# Tuning a nanobody against a hemerythrin-like protein

The target is a hemerythrin-like domain-containing protein from Desulfovibrionaceae, and the sequence used here may be just one domain of it.

Target sequence: MPRIEWNDSLKLGVSEIDEQHEKLIALINDLYDAFTQGKAQDVVDNIVSEAHDYIGYHFSTEQRLMEEHGYPVMDDHIEEHEDYILKSSDYLMASQDSDKNLPQDVLDYLTDWWKSHINGTDRKLTHFLKEKGIQ

The site lies on helices, mainly between target residues His52 and Gln96. It mixes acidic side chains, such as Asp75, Glu79, Glu82, Asp83 and Asp90, with nonpolar ones, such as Ile78, Ile85, Leu86 and Met93. The binder is a 120-residue nanobody whose three CDR loops all touch this surface.

Starting nanobody: QVQLVESGGGLVQPGGSLRLSCAASGFPLSRVAISWVRQAPGEGFEWVSSIILGGYILDGDSAKGRFTTSRDDAKNTLYLQMSNLQPEDTGVYYCATGFSRKRPERYVSWGQGTQVTVSS

The two are predicted to dock like this:
């Protein structure tokens, strides 16, 4: 079973965001599998790099949309992005001198964060965007 | 060991330009969010700009239209090209790992800072 099952209930109705969320969830599932299945380090490094790059792309897309359309609670939304970036950075900095694997609770937090963010915070953003006629 | 060292500050007249550098060691800058943060005399920290995951650049209000943030991965160095500097830009400029527009306590590692002074 994938860590996060992509299905129609996760579609929010803004095509650019839905396309990115589908790709993102696939990358997050690959990340979870790479760590939990003990894949070779070079495979893990490639999956981490790909997910890392796409996350930045997705956050920058949402910030652009929020700025362009004057999203009233943009600050609260971006704080969730800041929290994710901080937690993932803390782990990378702390793990340099210790065990090469992510602790399971950190891995679960980072991967589970996405389902909560998509269904909660991004749903509010896409509701606002749809009221502005953006699909 | 993680280390961030800023340089390139100095005294400049209003309307002038400076390029700040932040040399990082102990980790690749491309794998973390990295920010410029400044502190004017007697004031709190103000977020200036960040490069977040994937190399995407986010600019604070003070940077838009005047400052350009970039990163050279081969040199593991973050840059801030500042133009049209004004006295209000005077302060100590830090680089720090992380990204937070409003909560400086959330940054992980800080450099020592470099002084920028804009006066006639």

Numbering runs sequentially along each chain and follows no antibody scheme. Each variant is made from the best design so far and compared with it. All structures and outcomes here are computed predictions, not measurements.

1. What does Arg101Asn do in the nanobody's CDR3? Result: The variant is predicted to bind more weakly and is set aside. Arg101 forms a salt bridge with target Asp75 and rests against Ile78. Asparagine keeps hydrogen bonds to Asp75 and, through its backbone, to Glu82, but lacks the charge and the Ile78 contact. Elsewhere, binder Arg106 gains a salt bridge to Glu82, while binder Arg31 loses its backbone hydrogen bond to target His52. A long, positive side chain seems to suit position 101 better.

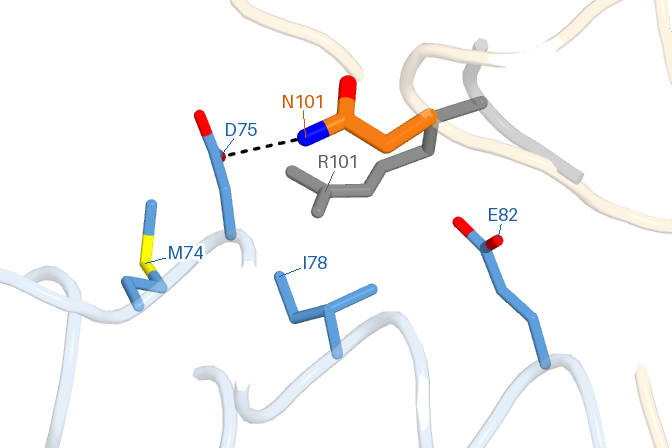
Arg101Asn near Asp75, Ile78 and Glu82, with the old side chain in gray, the new one in orange and target residues in blue. The close-ups each come from a single predicted structure, whose polar contacts are dashed; the text follows the consensus of the predictions, so the two can differ.

2. How does Tyr56Met fare in CDR2? Result: Predicted binding is about the same, so tyrosine stays. Methionine lies against the same target residues, Gly56, Tyr57 and Ser60. A glycine leaves an exposed patch on a helix, and a flexible nonpolar chain apparently covers this one about as well as a ring does.

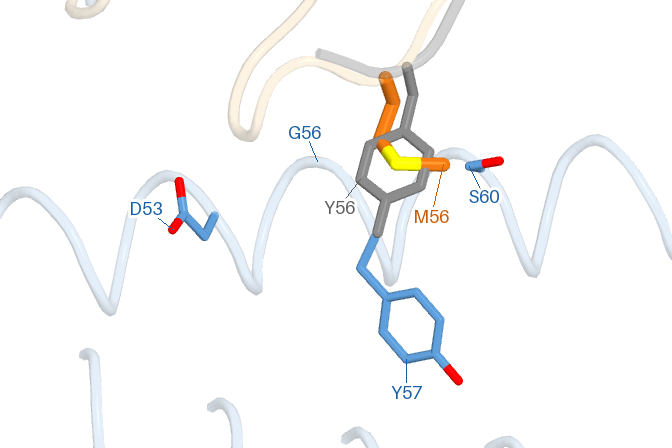
Tyr56Met beside target Gly56, Tyr57 and Ser60.

3. What happens with Leu53Val, also in CDR2? Result: This variant is predicted to bind much more weakly and is dropped. Leucine reaches target His52, Ile55 and Ile85, whereas valine touches only His52. Binder Arg31 also loses its hydrogen bond to His52. Valine is shorter and branches closer to the backbone, so the likely problem is too little reach toward the isoleucines.

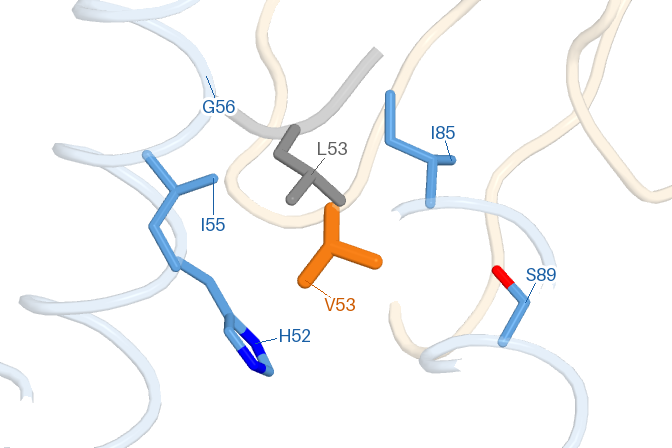
Leu53Val with target His52, Ile55 and Ile85.

4. What is the effect of Val108Arg in CDR3? Result: The nanobody is predicted to bind more tightly, making this the best design so far. Valine only grazes target Leu86 and Asp90. Arginine lays its hydrocarbon stem against Leu86 and forms a salt bridge with Asp90, a natural match for a nonpolar residue next to an acid. The gain comes even though binder Arg31 loses its hydrogen bond to target His52 in this model.

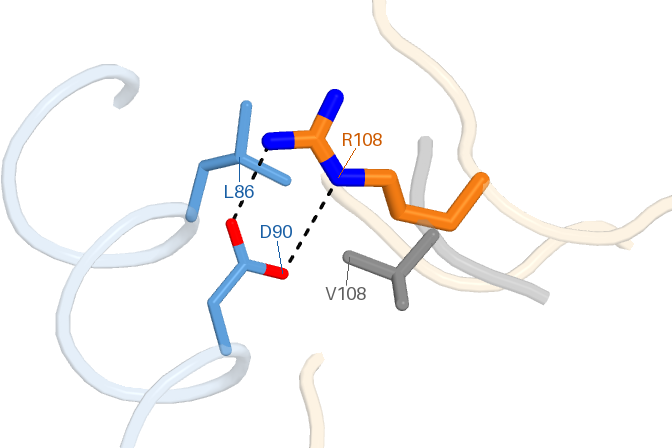
Val108Arg next to target Leu86 and Asp90.

5. How does Ala33Phe/Tyr56Asn, spanning CDR1 and CDR2, compare? Result: Much weaker binding is predicted, and neither substitution is kept. Binder Ala33 hardly meets the target, while phenylalanine presses against target Ile55, Gly56 and Ile85. Binder Asn56 gives up the tyrosine's packing and only brushes Ser60. Binder Val32 also loses target Ser89 and Met93, and binder Ile52 loses Ile85. The new ring may crowd its neighbors, or asparagine may cover too little surface; the pair cannot separate these explanations.

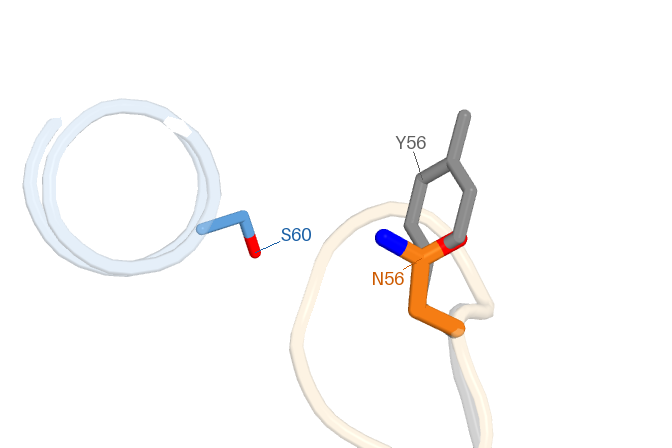
Tyr56Asn near target Ser60, with the old binder laid onto the new pose.

6. What does Leu53Glu do in CDR2? Result: It is predicted to bind more weakly, so leucine remains. Glutamate still touches target His52 and Ile85 but misses Ile55. Placing a carboxylate against nonpolar side chains probably adds a cost, because the charge gives up water without finding a salt bridge.

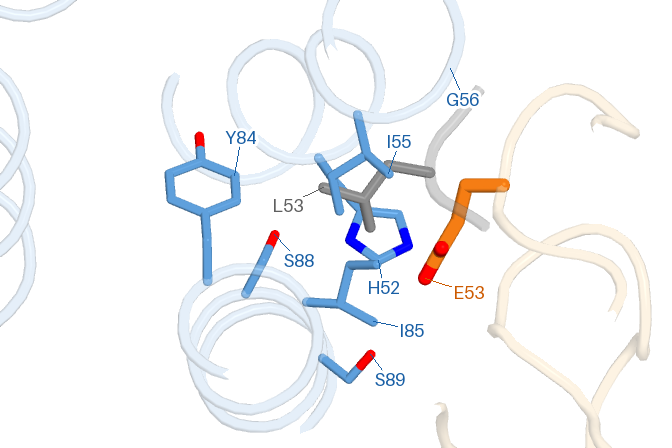
Leu53Glu among target His52, Ile55 and Ile85.

7. How does the CDR2 substitution Ile52Leu fare? Result: The prediction is for far weaker binding, and isoleucine stays. Binder Ile52 sits against target Ile85, but with leucine the nanobody shifts and this residue meets Gln63 and Ile78 instead. Neighboring CDR2 residues gain contacts, while binder Phe27 and Val32 come away from target Met93, and Val32 from Ser89 too. The two side chains are isomers, which suggests that branching shape helps set the pose.

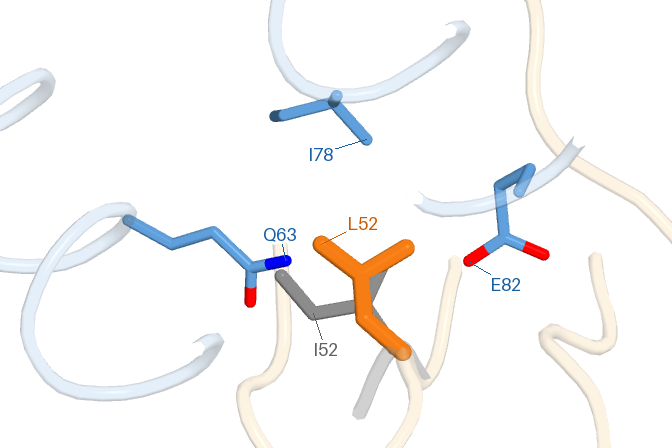
Ile52Leu with target Gln63, Ile78 and Glu82, the old binder laid onto the new pose.

8. What comes of Leu58Tyr in CDR2? Result: This variant is predicted to bind more tightly and becomes the best design so far. Both side chains rest on target Gln63, though a flat ring may cover it better. In CDR3, Arg101 gains a hydrogen bond to the backbone of target Asp75, and Arg108 adds packing against Asp90. The local contacts alone do not explain the gain, which may reflect a subtle settling of the whole interface.

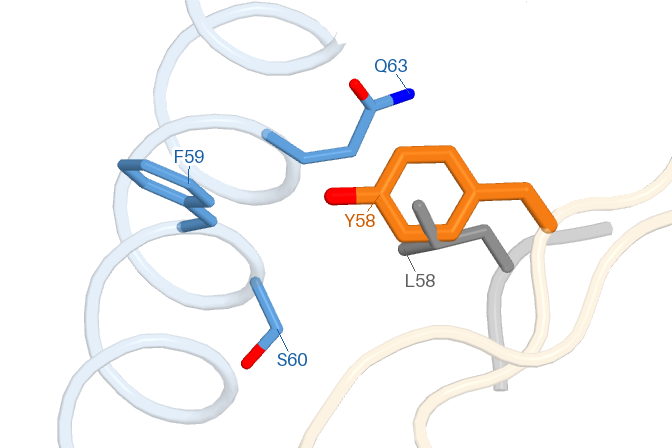
Leu58Tyr beside target Phe59, Ser60 and Gln63.

9. What does Leu53Met/Arg106His do across CDR2 and CDR3? Result: Predicted binding hardly changes, and the pair is not adopted. Methionine keeps leucine's contacts with target His52, Ile55 and Ile85 and adds Gly56. Histidine loses the arginine's salt bridge to target Asp83 and scarcely reaches Leu86. Both substitutions may be harmless, or a gain at one position may hide a loss at the other.

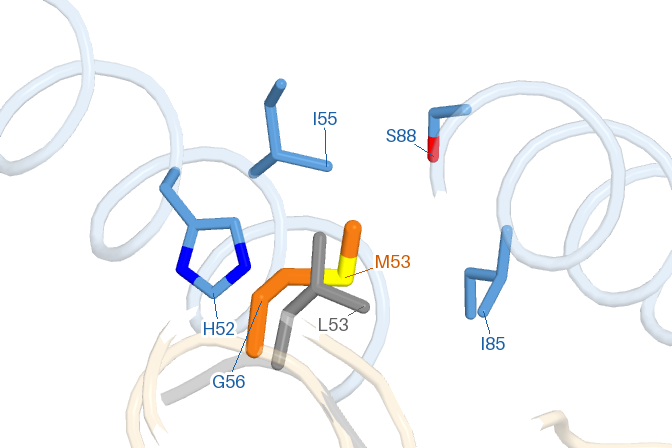
Leu53Met near target His52, Ile55, Gly56 and Ile85.

10. How does Arg103Lys compare in CDR3? Result: The variant is predicted to bind about as tightly, and arginine is retained. In the best design so far, Arg103 forms salt bridges with target Glu79 and Asp83, while lysine pairs only with Glu79. The extra link to Asp83 seems to add little, perhaps because binder Arg106 already engages that acid.

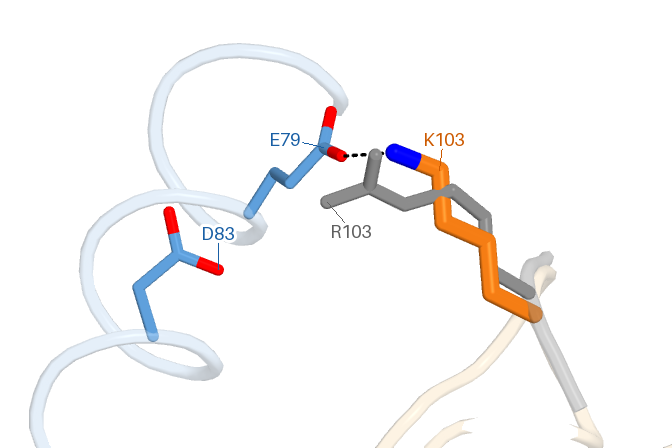
Arg103Lys with target Glu79 and Asp83.

11. What happens with Gly54Asn in CDR2? Result: Weaker binding is predicted, so glycine stays. Binder Gly54 makes only glancing contact with target His52 and Asp53. Asparagine settles against Asp53, but binder Tyr56 loses its packing on target Gly56 and Tyr57. A side chain here may prop the loop away from the helix, costing more than the new contact provides.

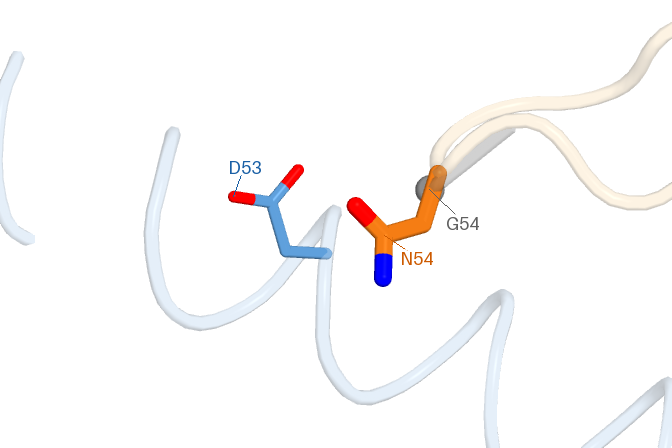
Gly54Asn next to target Asp53.

12. What is the effect of Tyr56Phe in CDR2? Result: Predicted binding is essentially unchanged, and tyrosine is kept. Phenylalanine covers target Gly56, Tyr57 and Ser60 just as tyrosine does. Together with the methionine variant, this suggests that the position supplies a sizable packing surface and that the hydroxyl contributes little.

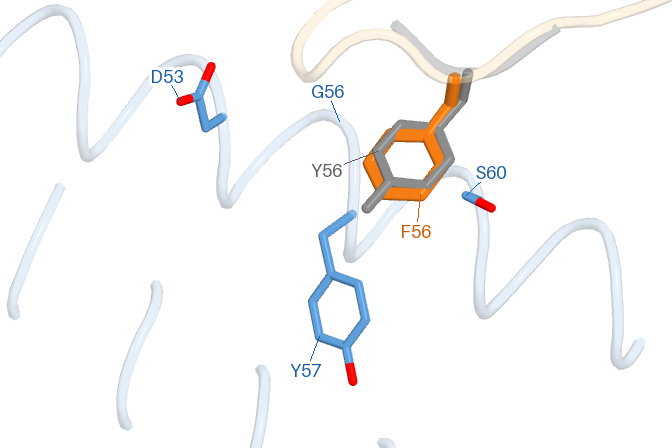
Tyr56Phe against target Gly56, Tyr57 and Ser60.

13. How does Arg31Asn/Arg101His, in CDR1 and CDR3, fare? Result: The pair is predicted to bind more weakly and is not carried forward. Binder Arg31 has a backbone hydrogen bond to target His52 in the best design so far, whereas asparagine only skims Ser89 and Leu92. Binder His101 still touches target Ile78 and hydrogen-bonds to Glu82, but loses all contact with Asp75 and the salt bridge to Glu82. Lost charge at 101 would fit the Arg101Asn result, although Arg31Asn may share the responsibility.

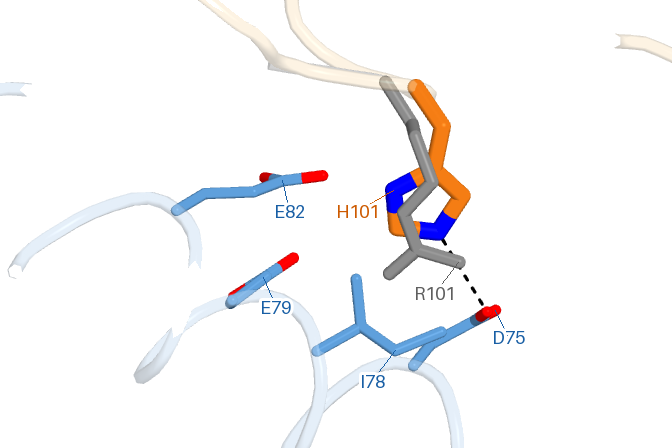
Arg101His among target Asp75, Ile78 and Glu82.

14. What does Phe99Met do in CDR3? Result: The two designs are predicted to bind about equally, so phenylalanine remains. Its ring lies against target Ile78, Glu82 and Ile85, while methionine makes only light contact with Glu82, Ile85 and Leu86. The contacts do not explain why this looser fit carries no clear penalty.

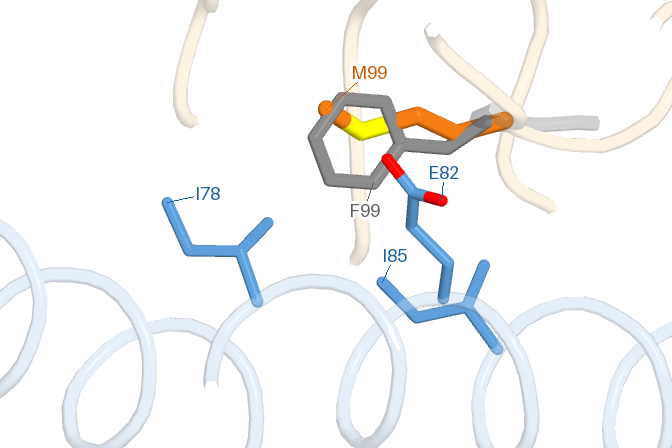
Phe99Met near target Ile78, Glu82 and Ile85.

15. What comes of Arg106Val/Arg108Val in CDR3? Result: This variant is predicted to bind more weakly, and both arginines stay. Val106 still touches target Leu86 and Val108 touches Asp90, but the salt bridges to Asp83 and Asp90 disappear. Binder Thr97 gains a contact with target Met93. Undoing the favorable Val108Arg substitution could account for the decline by itself, so the role of position 106 remains uncertain.

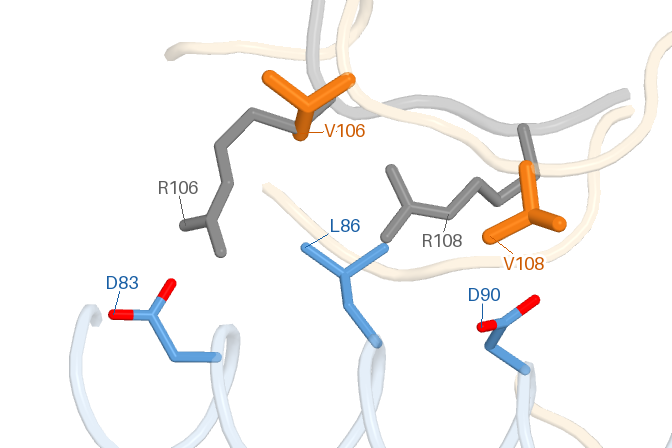
Arg106Val/Arg108Val with target Asp83, Leu86 and Asp90.

16. How does Tyr58Ser compare in CDR2? Result: The nanobody is predicted to bind more weakly, and the substitution is discarded. Serine gives up the ring's contact with target Gln63 and hydrogen-bonds to Glu67 as the pose shifts. Binder Arg31 finds target Ser49 and Asp53, but binder Val32 leaves Ser89 and Met93, and binder Ile52 trades Ile85 for Ser60. A bulky residue at 58 may help hold the nanobody in place.

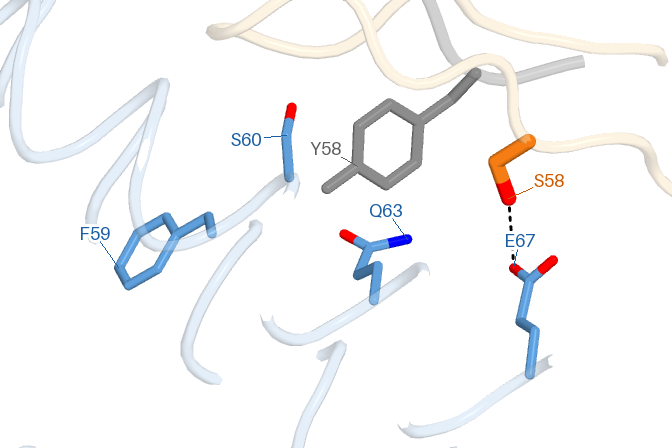
Tyr58Ser near target Ser60, Gln63 and Glu67.

17. What happens with Gly26Thr/Arg101Asp, in CDR1 and CDR3? Result: It is predicted to bind far more weakly and is dropped. The modelled complex is too uncertain to assign new contacts. Beforehand, binder Gly26 only grazes target Gln96, while Arg101 forms salt bridges with target Asp75 and Glu82. An aspartate between those acids would probably be repelled, but an effect of threonine on the CDR1 loop cannot be excluded.

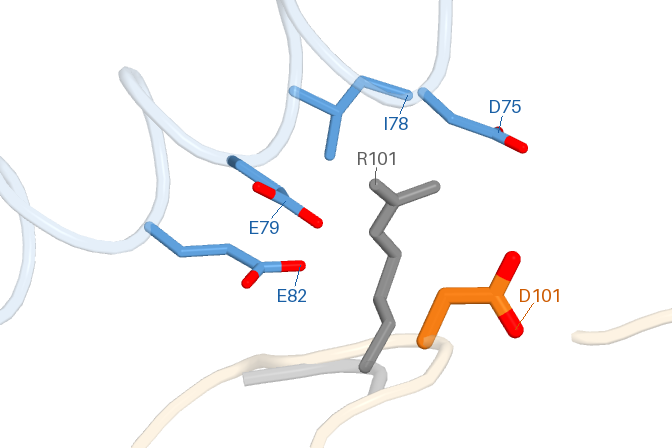
Arg101Asp with target Asp75, Glu79 and Glu82.

18. What does Tyr58Phe/Phe99Tyr do across CDR2 and CDR3? Result: This variant is predicted to bind more tightly, and both substitutions are kept. Binder Phe58 retains target Gln63 and adds Ser60, while Tyr99 contacts Ile78, Glu82 and Ile85 as phenylalanine did. Binder Arg108 loses its packing on target Asp90 but keeps the salt bridge. A closer fit at 58 is plausible, yet neither substitution is tested alone, so the gain belongs to the pair.

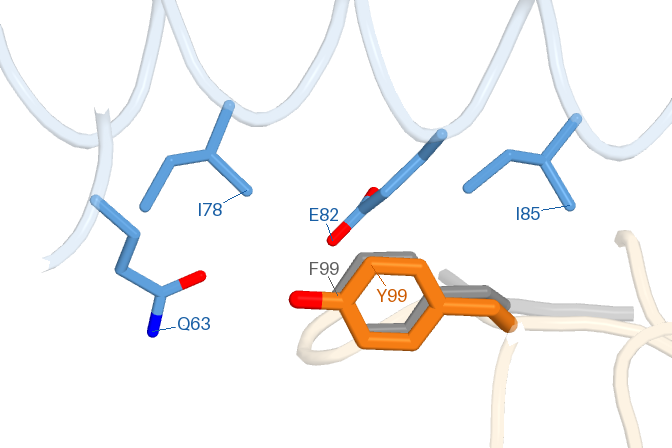
Phe99Tyr with target Ile78, Glu82 and Ile85.

The best design overall comes from variant 18 and carries Leu58Phe/Phe99Tyr/Val108Arg relative to the start. It is predicted to bind much more tightly than the starting nanobody, and its interface is modelled with confidence.

Final nanobody: QVQLVESGGGLVQPGGSLRLSCAASGFPLSRVAISWVRQAPGEGFEWVSSIILGGYIFDGDSAKGRFTTSRDDAKNTLYLQMSNLQPEDTGVYYCATGYSRKRPERYRSWGQGTQVTVSS

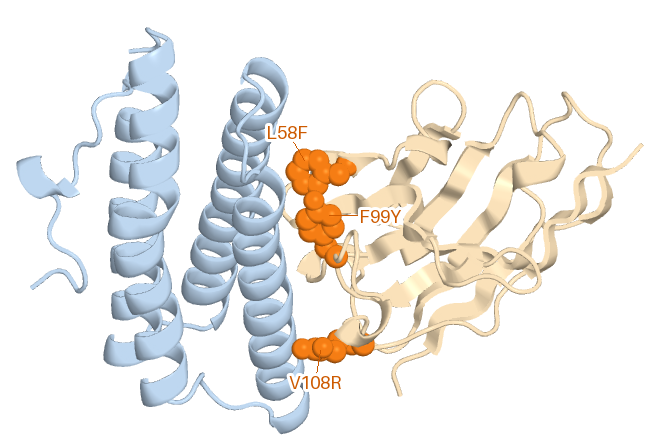
The whole final complex, with the target in pale blue, the binder in pale orange and side chains that differ from the start as orange spheres.

So what does this target want from a binder? Along its acidic stretch, the predictions favor long, positive side chains in CDR3. The clearest cases are binder Arg101, which engages target Asp75, Ile78 and Glu82, and binder Arg108, which pairs with target Asp90. Binder position 103 accepts arginine or lysine opposite Glu79. Binder Lys102 and Arg106 also form salt bridges, though their individual value is untested.

Elsewhere, the predictions favor well-fitted, largely nonpolar side chains. These are binder Ile52 against target Ile85, leucine or possibly methionine at 53, tyrosine, phenylalanine or methionine at 56, and an aromatic ring at 58 over target Gln63. Binder position 99 tolerates methionine and holds tyrosine in the best design. Binder Phe27 and Val32 cover target Met93, and Val32 loses that contact in several variants with weaker predicted binding.

On the binder, the predictions argue against removing the positive charge at 101 or 108, placing a short or acidic residue at 53, swapping Ile52 for leucine, replacing Gly54 with asparagine, or shrinking position 58 to serine. In these models, a new contact is a poor trade when it disturbs the packing around it.